The site on this target, a putative Fis-like DNA-binding protein from Gammaproteobacteria, poses a problem of mixed chemistry. Its helices and loops set hydrophobic side chains among charged and polar ones, so an antibody must cover greasy surface without stranding groups that would rather stay in water.

Target: MNTAEALMADAPIELTSPITEPTPAASQNQSLRDCVEQAMSNYFKHLDGQSVSAVYDLVMAEVEAPMLEVVMKYTRHNQTKAAQVLGLNRGTLRKKLKQYGLL

Starting antibody Fv: VH: QVQLQESGPGLVKPSETLSLTCTVSGGSIISSGAKWGWIRQPPGKGLEWIGSINPFLIASYNPSLKSRVTISVDTSKNQFSLKMNSMTAADTAVYYCARVGFRTEDDGTIIYPHALDYWGQGTLVTVSS VL: QSALTQPPSVSGAPGQRVAISCTGSSALLEFDYPIHWYQQLPRTAPKLLIYGKDKRASGVPDRFSGSQSGTSASLVITGLQPEDEADYFCQSLLNSRGTLVFGTGTKVTVL

A model of the two together, with the target as the first chain:
């Protein structure tokens, strides 16, 4: 078990560094919740007293961009169907796609 | 204005480890929301992405290099570093550090999170016996 | 095989139009990611030229324009000037895991 502090307490999740192109990390006993908690814990641990703001936007961007990308691929770039799958209106979806450089 | 500067040895012997550091000024590595990357260019050749590290300190590497490359951050010095093991003559190149994530001048919003908007000047690393 | 392929060189006389293709491999690229372009003047670091398919970076003359369709892109220089003699690289994201790829590079020669 490597980097135990990077792993969730109850499940042995092995993350090796460097991690480059993992085949779906979620299929290896690693939940999305665990990934977000681990990433945020590491972020705050390494701040070393620096002031931060906008952490919400930082974290949401890391989650939203890959989510939109996968849904767009799943719907073969059909924005109307992608909006339906995500539960967003098309205008909101288009704004997010532009925000993350996917449109 | 963000500025990046590479530092490290210009000469490395075969089989030894290259260690380079990029010092960032005019912006914080950890709090900026950008990624930070290393790119190399053999003399007269094209650009090769080596790897990048994200704000959560998780690195992505070029699959062809991943077995011998490590990128790390020293937040107290606002620096990020490259270590590359088992150097050979084929690794002779100019090494650049760069910021990954195009950022608007007005509010610092990151758009196009995989575009490289600031580059260091580059440092030549020669691998010679 | 490269994920983004460019012609090795193109040339033109001053005032002419040149175009540089960047052909993406649909087998290797996991999505139609925006393609960016960099200019590298002799013995200097690359500089961002075109981002997000068709937008010029700050200070870039309007004689430079980009376009993209699917995974393939084009950089066009109109009114070619001697100072445009440089290497040009396209670049994109290979996959959602953050793998970056550069095109094979094109040397532009002004005759």
């Amino acid at each position: 078990m490597n980097t135990a502090e990077a792993l969730m307490a109850d499940a042995p999740i092995e993350l090796t560094s460097p991690i480059t192109e993992p085949t779906p990390a979620a299929s290896q006993n690693q939940s999305l919740r665990d990934c977000v908690e681990q990433a945020m814990s590491n972020y705050f641990k390494h701040l070393d007293g620096q002031s931060v703001s906008a952490v919400y936007d930082l974290v949401m961007a890391e989650v939203e961009a890959p989510m939109l990308e996968v849904v767009m691929k799943y719907t073969r770039h059909n924005q109307t169907k992608a909006a339906q799958v995500l539960g967003l209106n098309r205008g909101t979806l288009r704004k997010k796609l532009k925000q993350y450089g996917l449109l | 204005q963000v500025q990046l500067q590479e530092s490290g040895p210009g000469l490395v012997k075969p089989s030894e480890t290259l260690s380079l550091t990029c010092t960032v000024s005019g912006g914080s590595i950890i709090s900026s929301g950008a990624k930070w990357g290393w790119i190399r260019q053999p003399p007269g050749k094209g650009l090769e992405w080596i790897g990048s590290i994200n704000p959560f300190l998780i690195a992505s590497y070029n699959p062809s290099l991943k077995s011998r490359v490590t990128i790390s951050v020293d937040t107290s010095k606002n620096q990020f570093s490259l270590k590359m093991n088992s150097m050979t003559a084929a690794d002779t190149a100019v090494y650049y550090c760069a910021r990954v994530g195009f950022r608007t001048e007005d509010d610092g919003t990151i758009i196009y999170p995989h575009a490289l908007d600031y580059w260091g000047q580059g440092t030549l690393v020669t691998v010679s016996s | 095989q490269s994920a983004l392929t460019q012609p090795p060189s193109v040339s033109g006389a001053p005032g002419q139009r040149v175009a540089i293709s960047c052909t993406g491999s649909s087998a290797l690229l996991e999505f139609d990611y925006p393609i960016h372009w960099y200019q590298q003047l002799p013995r200097t670091a690359p500089k961002l030229l075109i981002y997000g398919k068709d937008k010029r970076a700050s200070g870039v003359p309007d004689r430079f324009s980009g376009s993209q369709s699917g995974t393939s892109a084009s950089l066009v220089i109109t009114g070619l000037q001697p100072e445009d003699e440089a290497d040009y690289f396209c670049q994109s994201l290979l996959n959602s895991r953050g793998t970056l790829v550069f095109g094979t590079g094109t040397k532009v020669t002004v005759l």

The structures here are models, and every effect on binding comes from a computed interface score, with nothing measured. Numbering is sequential along each chain. Antibody residues are marked heavy or light, and unmarked residues belong to the target.

Initially, heavy CDR-H1 and CDR-H2 cover the region around Y43 and L58, while light CDR-L1 lies against E69, M72 and H77. Each variant is built on, and compared with, the template: the best design so far.

## Heavy G33→D

Predicted affinity is essentially unchanged by heavy G33→D. The CDR-H1 glycine only grazes L58, as does the aspartate, so the added charge finds no partner. The starting design remains the template.

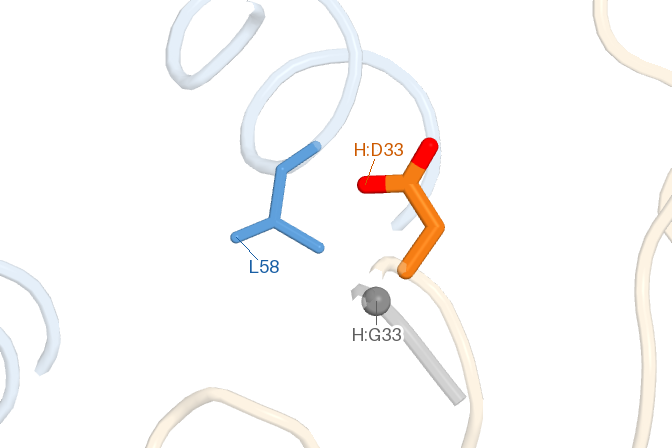
Heavy G33→D beside target L58, with the old side chain gray, the new one orange and target residues blue. These views use one predicted model apiece and draw its polar contacts as dashes; the text goes by what most predictions agree on, which may be fewer bonds.

## Heavy F56→H

Heavy F56→H is expected to hurt. The CDR-H2 phenylalanine nestles among A39, Y43, L58, V59 and E62, a largely hydrophobic pocket. The histidine variant cannot be placed reliably, so a poor match for its smaller, polar ring is only an inference.

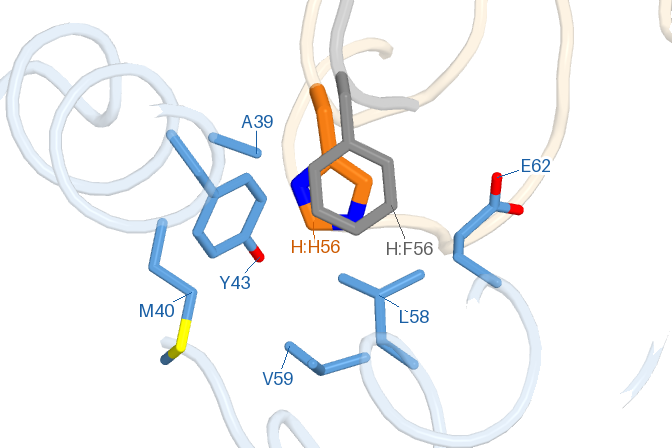
Heavy F56→H with target A39, Y43, L58, V59 and E62.

## Heavy K35→Y

The variant carrying heavy K35→Y is superior by the score and becomes the template. The CDR-H1 lysine has no stable contact, whereas tyrosine rests against E62 and hydrogen-bonds to it. Its rigid ring probably presents a donor more precisely than the flexible lysine can. The pose also shifts, moving heavy P55 from L58 to E62 and breaking the hydrogen bond between heavy S28 and Q50.

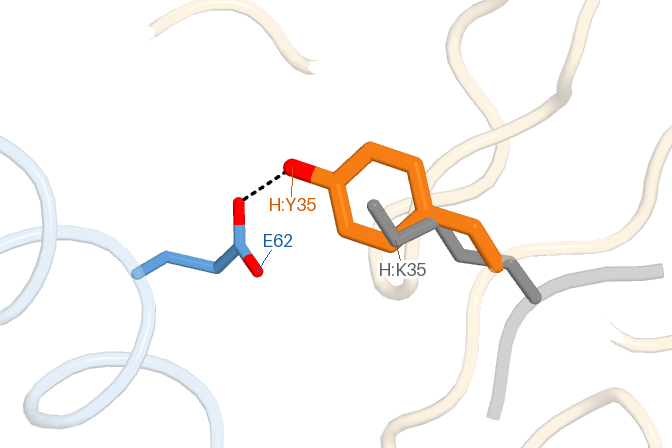
Heavy K35→Y beside target E62.

## Heavy G33→F

Heavy G33→F is predicted to be harmless, but no improvement. Where glycine merely brushes L58, the ring lies against A54, D57 and L58 in a shifted pose. The contacts do not explain why this extra packing earns nothing, and glycine stays.

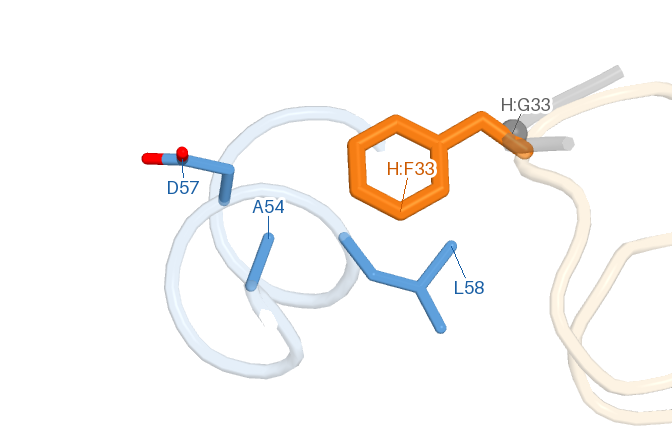
Heavy G33→F with target A54, D57 and L58.

## Heavy I30→V and light F31→Q

Predicted affinity decreases when heavy I30→V is paired with light F31→Q. Valine keeps the backbone hydrogen bond to Y43 and the contact with L47, but no longer reaches Q50. Light F31 spreads across E69, M72, K73 and H77, while glutamine touches K73 and bonds to the E69 backbone. Lost aromatic packing is a plausible cause, though neither substitution is tested alone.

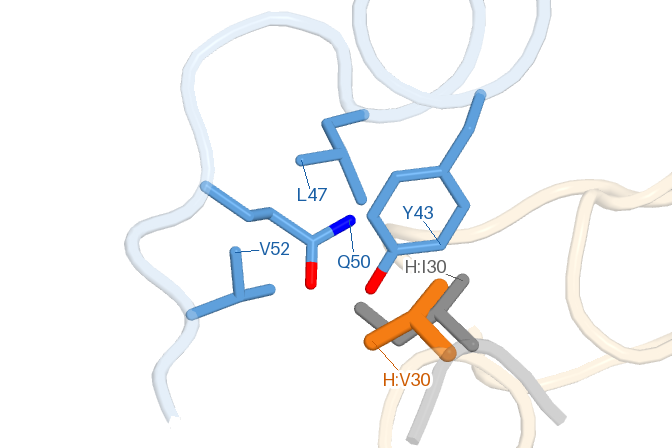
Heavy I30→V with target Y43, L47, Q50 and V52.

## Heavy Y112→W

With heavy Y112→W, the score is about level and the template stands. The CDR-H3 tyrosine leans on Y100; tryptophan does too, adding A61 and a main-chain hydrogen bond with Q99. Losses elsewhere may offset these gains, since heavy F56 leaves M40 and heavy I58 leaves A39.

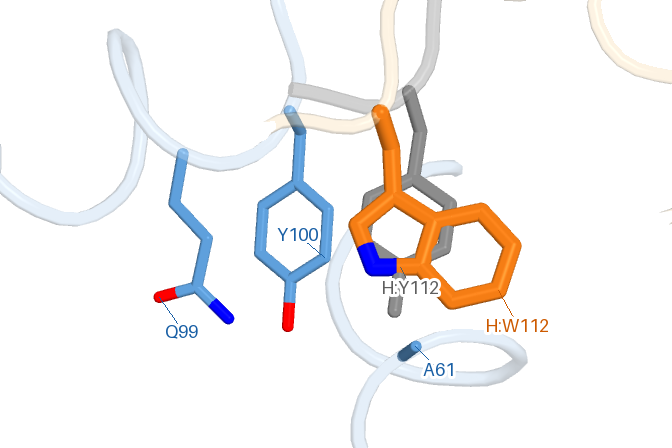
Heavy Y112→W with target A61, Q99 and Y100.

## Heavy Y112→H

Heavy Y112→H is expected to make little difference and is not kept. Histidine gives up most of the tyrosine's contact with Y100, and the shifted pose brings heavy K66 against E21. This position appears tolerant of ring size.

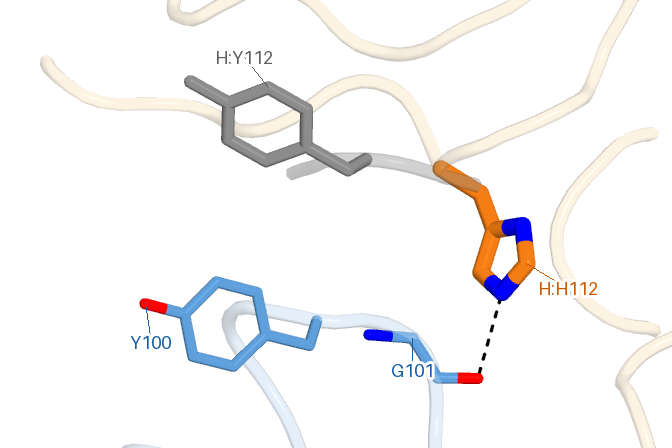
Heavy Y112→H near target Y100 and G101, with the old binder laid onto the new pose.

## Heavy F56→Y

The heavy F56→Y variant is expected to be a weaker binder. In the current template, phenylalanine contacts A39, M40, Y43, L58, V59 and E62. Tyrosine gains a hydrogen bond to the L58 backbone but loses packing against M40, L58 and V59. Accommodating the hydroxyl seems to displace the ring from its hydrophobic partners.

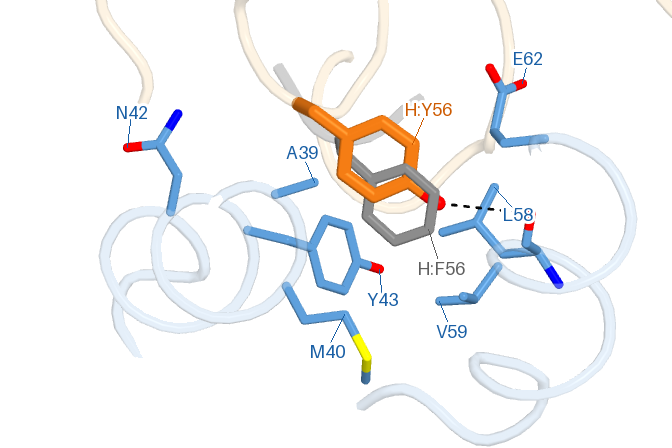
Heavy F56→Y with target A39, M40, Y43, L58, V59 and E62.

## Heavy F56→N

Heavy F56→N is predicted to be harmful. The backbone hydrogen bond to N42 survives, but of the ring's packing partners only A39 remains. A short polar amide presumably leaves the pocket underfilled.

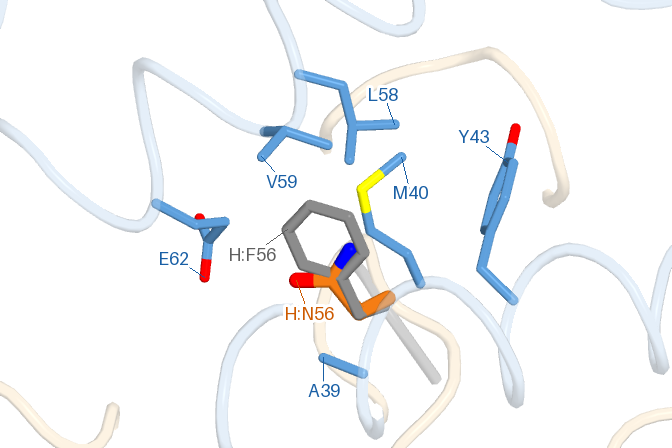
Heavy F56→N among target A39, M40, Y43, L58, V59 and E62.

## Heavy I111→Y

Predicted affinity holds roughly steady with heavy I111→Y, so the template is retained. The CDR-H3 isoleucine sits against Q99, whereas tyrosine only skims Q99 and G101. That packing apparently contributes little.

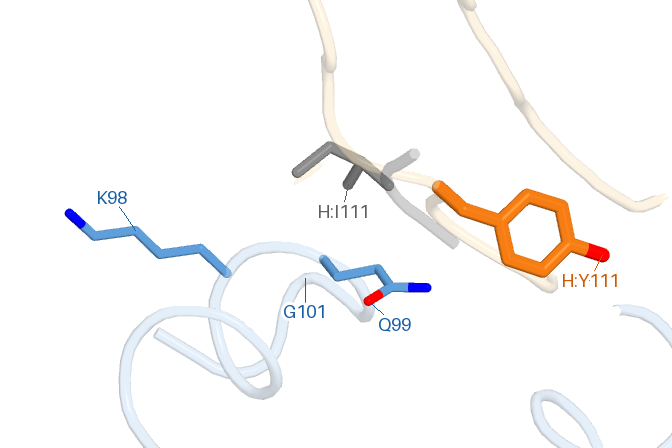
Heavy I111→Y near target K98, Q99 and G101.

## Heavy F56→Y and heavy I58→K

Combining heavy F56→Y with heavy I58→K gives a variant that is inferior by the score. Tyrosine again surrenders packing against M40, L58 and V59, and lysine drops the isoleucine's contact with A39 without finding another. Tyrosine alone is already predicted to hurt, so the lysine's share is unclear.

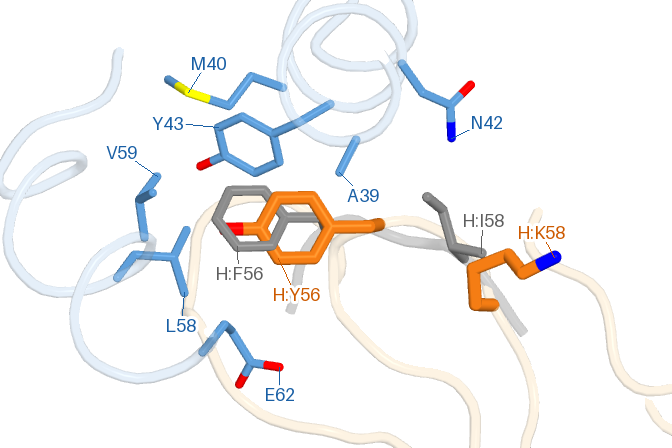
Heavy F56→Y and heavy I58→K with target A39, M40, Y43, L58, V59 and E62.

## Heavy F56→R

Predicted affinity decreases sharply with heavy F56→R. No trustworthy pose emerges, so the arginine's contacts are unknown. Putting a charge in the phenylalanine's hydrophobic pocket would probably carry a steep desolvation cost, even with E62 nearby.

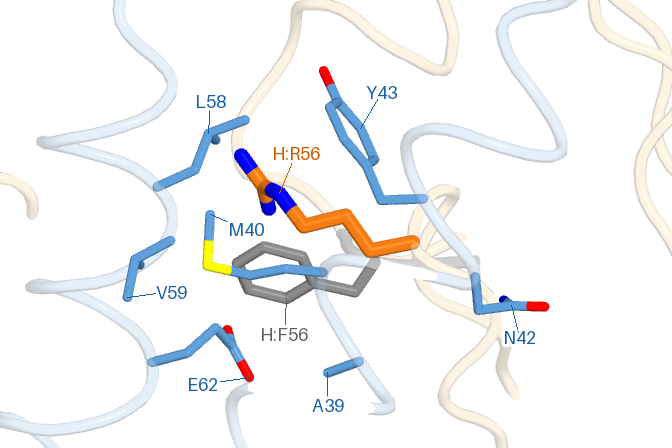
Heavy F56→R laid onto the earlier design's pose, with target A39, M40, Y43, L58, V59 and E62.

## Heavy I30→Y and heavy I111→Y

Together, heavy I30→Y and heavy I111→Y score about the same as the template, which stays. Heavy Y30 keeps the isoleucine's contacts and adds V52, while heavy Y111 trades Q99 for G101. The pose shifts and heavy T75 loses its hydrogen bond to Q50, so small gains and losses may cancel.

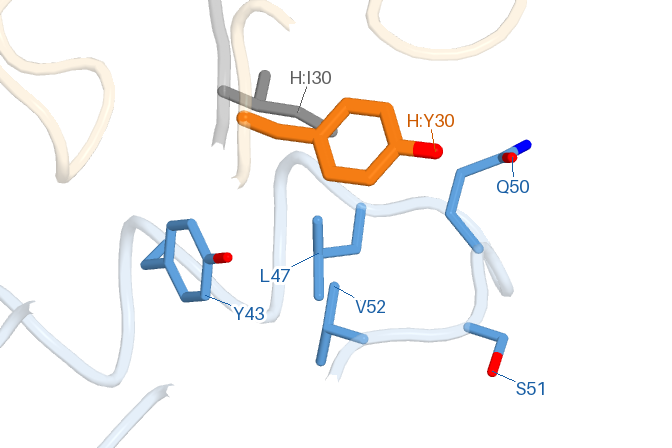
Heavy I30→Y with target Y43, L47, Q50 and V52.

## Light Y33→R

Light Y33→R is expected to help greatly, and this variant becomes the template. The CDR-L1 tyrosine touches and hydrogen-bonds to E69; arginine forms a salt bridge with it, and this charge pairing is the likeliest source of the gain. The pose also adjusts, restoring the hydrogen bond from heavy S28 to Q50 and adding one from heavy N54 to E62, although some packing is lost, including heavy F56 against M40.

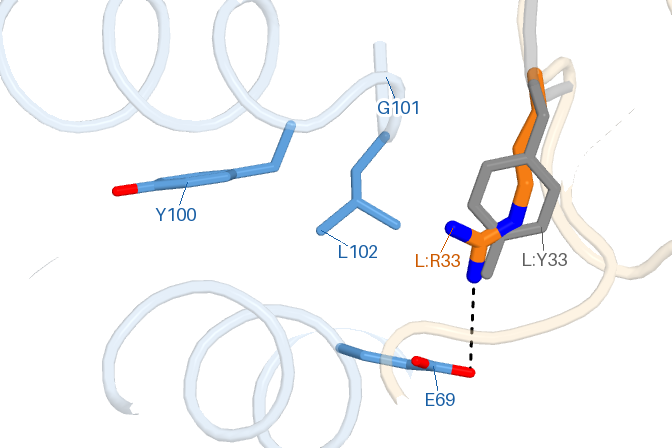
Light Y33→R with target E69, Y100, G101 and L102, the old binder laid onto the new pose.

## Heavy G101→M and light D32→G

Predicted affinity increases with heavy G101→M plus light D32→G, and both enter the template. Direct contacts do not explain this. Heavy position 101 has no stable target contact before or after, and light position 32 goes from grazing target G101 and L103 to grazing only the former.

Nearby in CDR-H3, however, heavy F102 now meets L58 and A61, and heavy R103 meets D57, while heavy Y35 and heavy P55 lose some packing. Methionine may reshape the loop, or removing the aspartate may ease repulsion from this acidic face. Neither substitution can be credited alone.

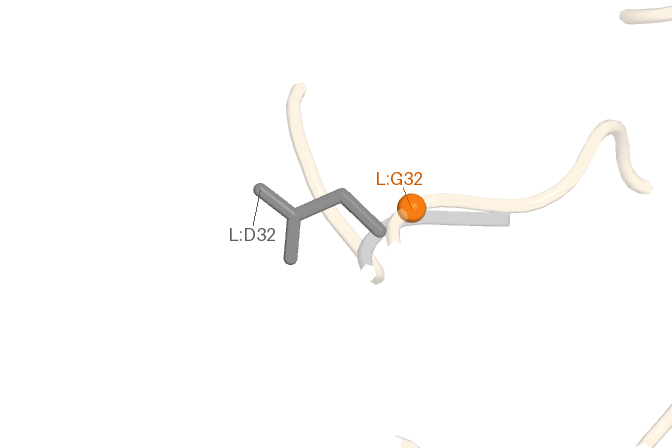
Light D32→G, with no target residue close enough to be drawn.

## Heavy I110→L

Heavy I110→L is expected to weaken binding and is not adopted. The isoleucine's backbone hydrogen-bonds to Q99, whereas leucine only brushes K98, Q99 and G101. As the pose shifts, a main-chain bond with Q99 passes from heavy Y112 to heavy I111, heavy F102 leaves A61, and heavy R103 loses its packing against D57. The β-branched isoleucine may help hold the loop in shape.

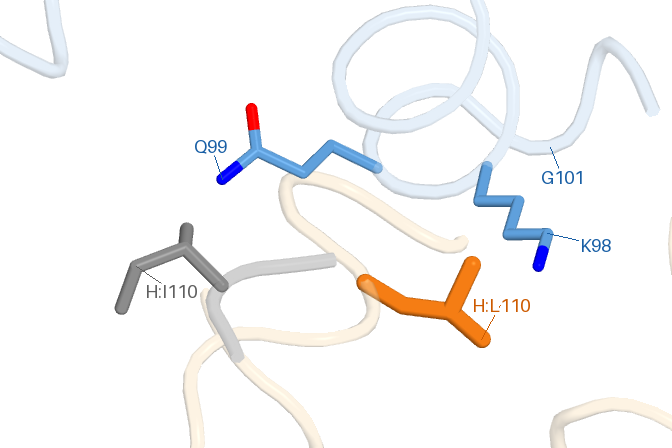
Heavy I110→L near target K98, Q99 and G101, with the old binder laid onto the new pose.

## What this target wants

The best design carries heavy K35→Y, heavy G101→M, light D32→G and light Y33→R. It is expected to be a far stronger binder than the start, and its interface is modelled with confidence.

Final design: VH: QVQLQESGPGLVKPSETLSLTCTVSGGSIISSGAYWGWIRQPPGKGLEWIGSINPFLIASYNPSLKSRVTISVDTSKNQFSLKMNSMTAADTAVYYCARVMFRTEDDGTIIYPHALDYWGQGTLVTVSS VL: QSALTQPPSVSGAPGQRVAISCTGSSALLEFGRPIHWYQQLPRTAPKLLIYGKDKRASGVPDRFSGSQSGTSASLVITGLQPEDEADYFCQSLLNSRGTLVFGTGTKVTVL

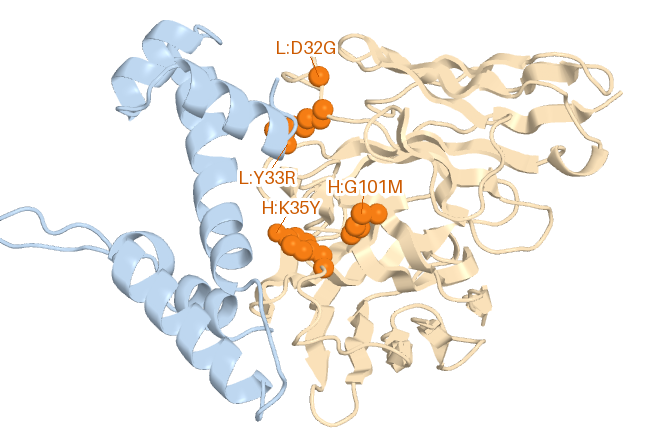
The whole final complex, with the target pale blue, the binder pale orange and side chains that differ from the start as orange spheres.

The predictions favor a hydrophobic anchor supported by partners for the target's acids. The anchor is phenylalanine at heavy 56, among A39, Y43, L58 and V59. For the acids, they favor arginine at light 33 to pair with E69, and tyrosine at heavy 35 to hydrogen-bond to E62 alongside heavy N54. The final model also has a salt bridge from heavy R103 to D57.

Isoleucine is preferred to leucine at heavy 110, where CDR-H3 meets Q99 through its backbone. The ring of light F31 against M72 and H77 looks worth keeping, as does heavy M101 with light G32, though both conclusions rest on paired substitutions.

The predictions argue against polar or charged replacements at heavy 56, even tyrosine. They also give no reward for larger rings at heavy 30, 33, 111 or 112, so on this surface more contact alone does not appear to be enough.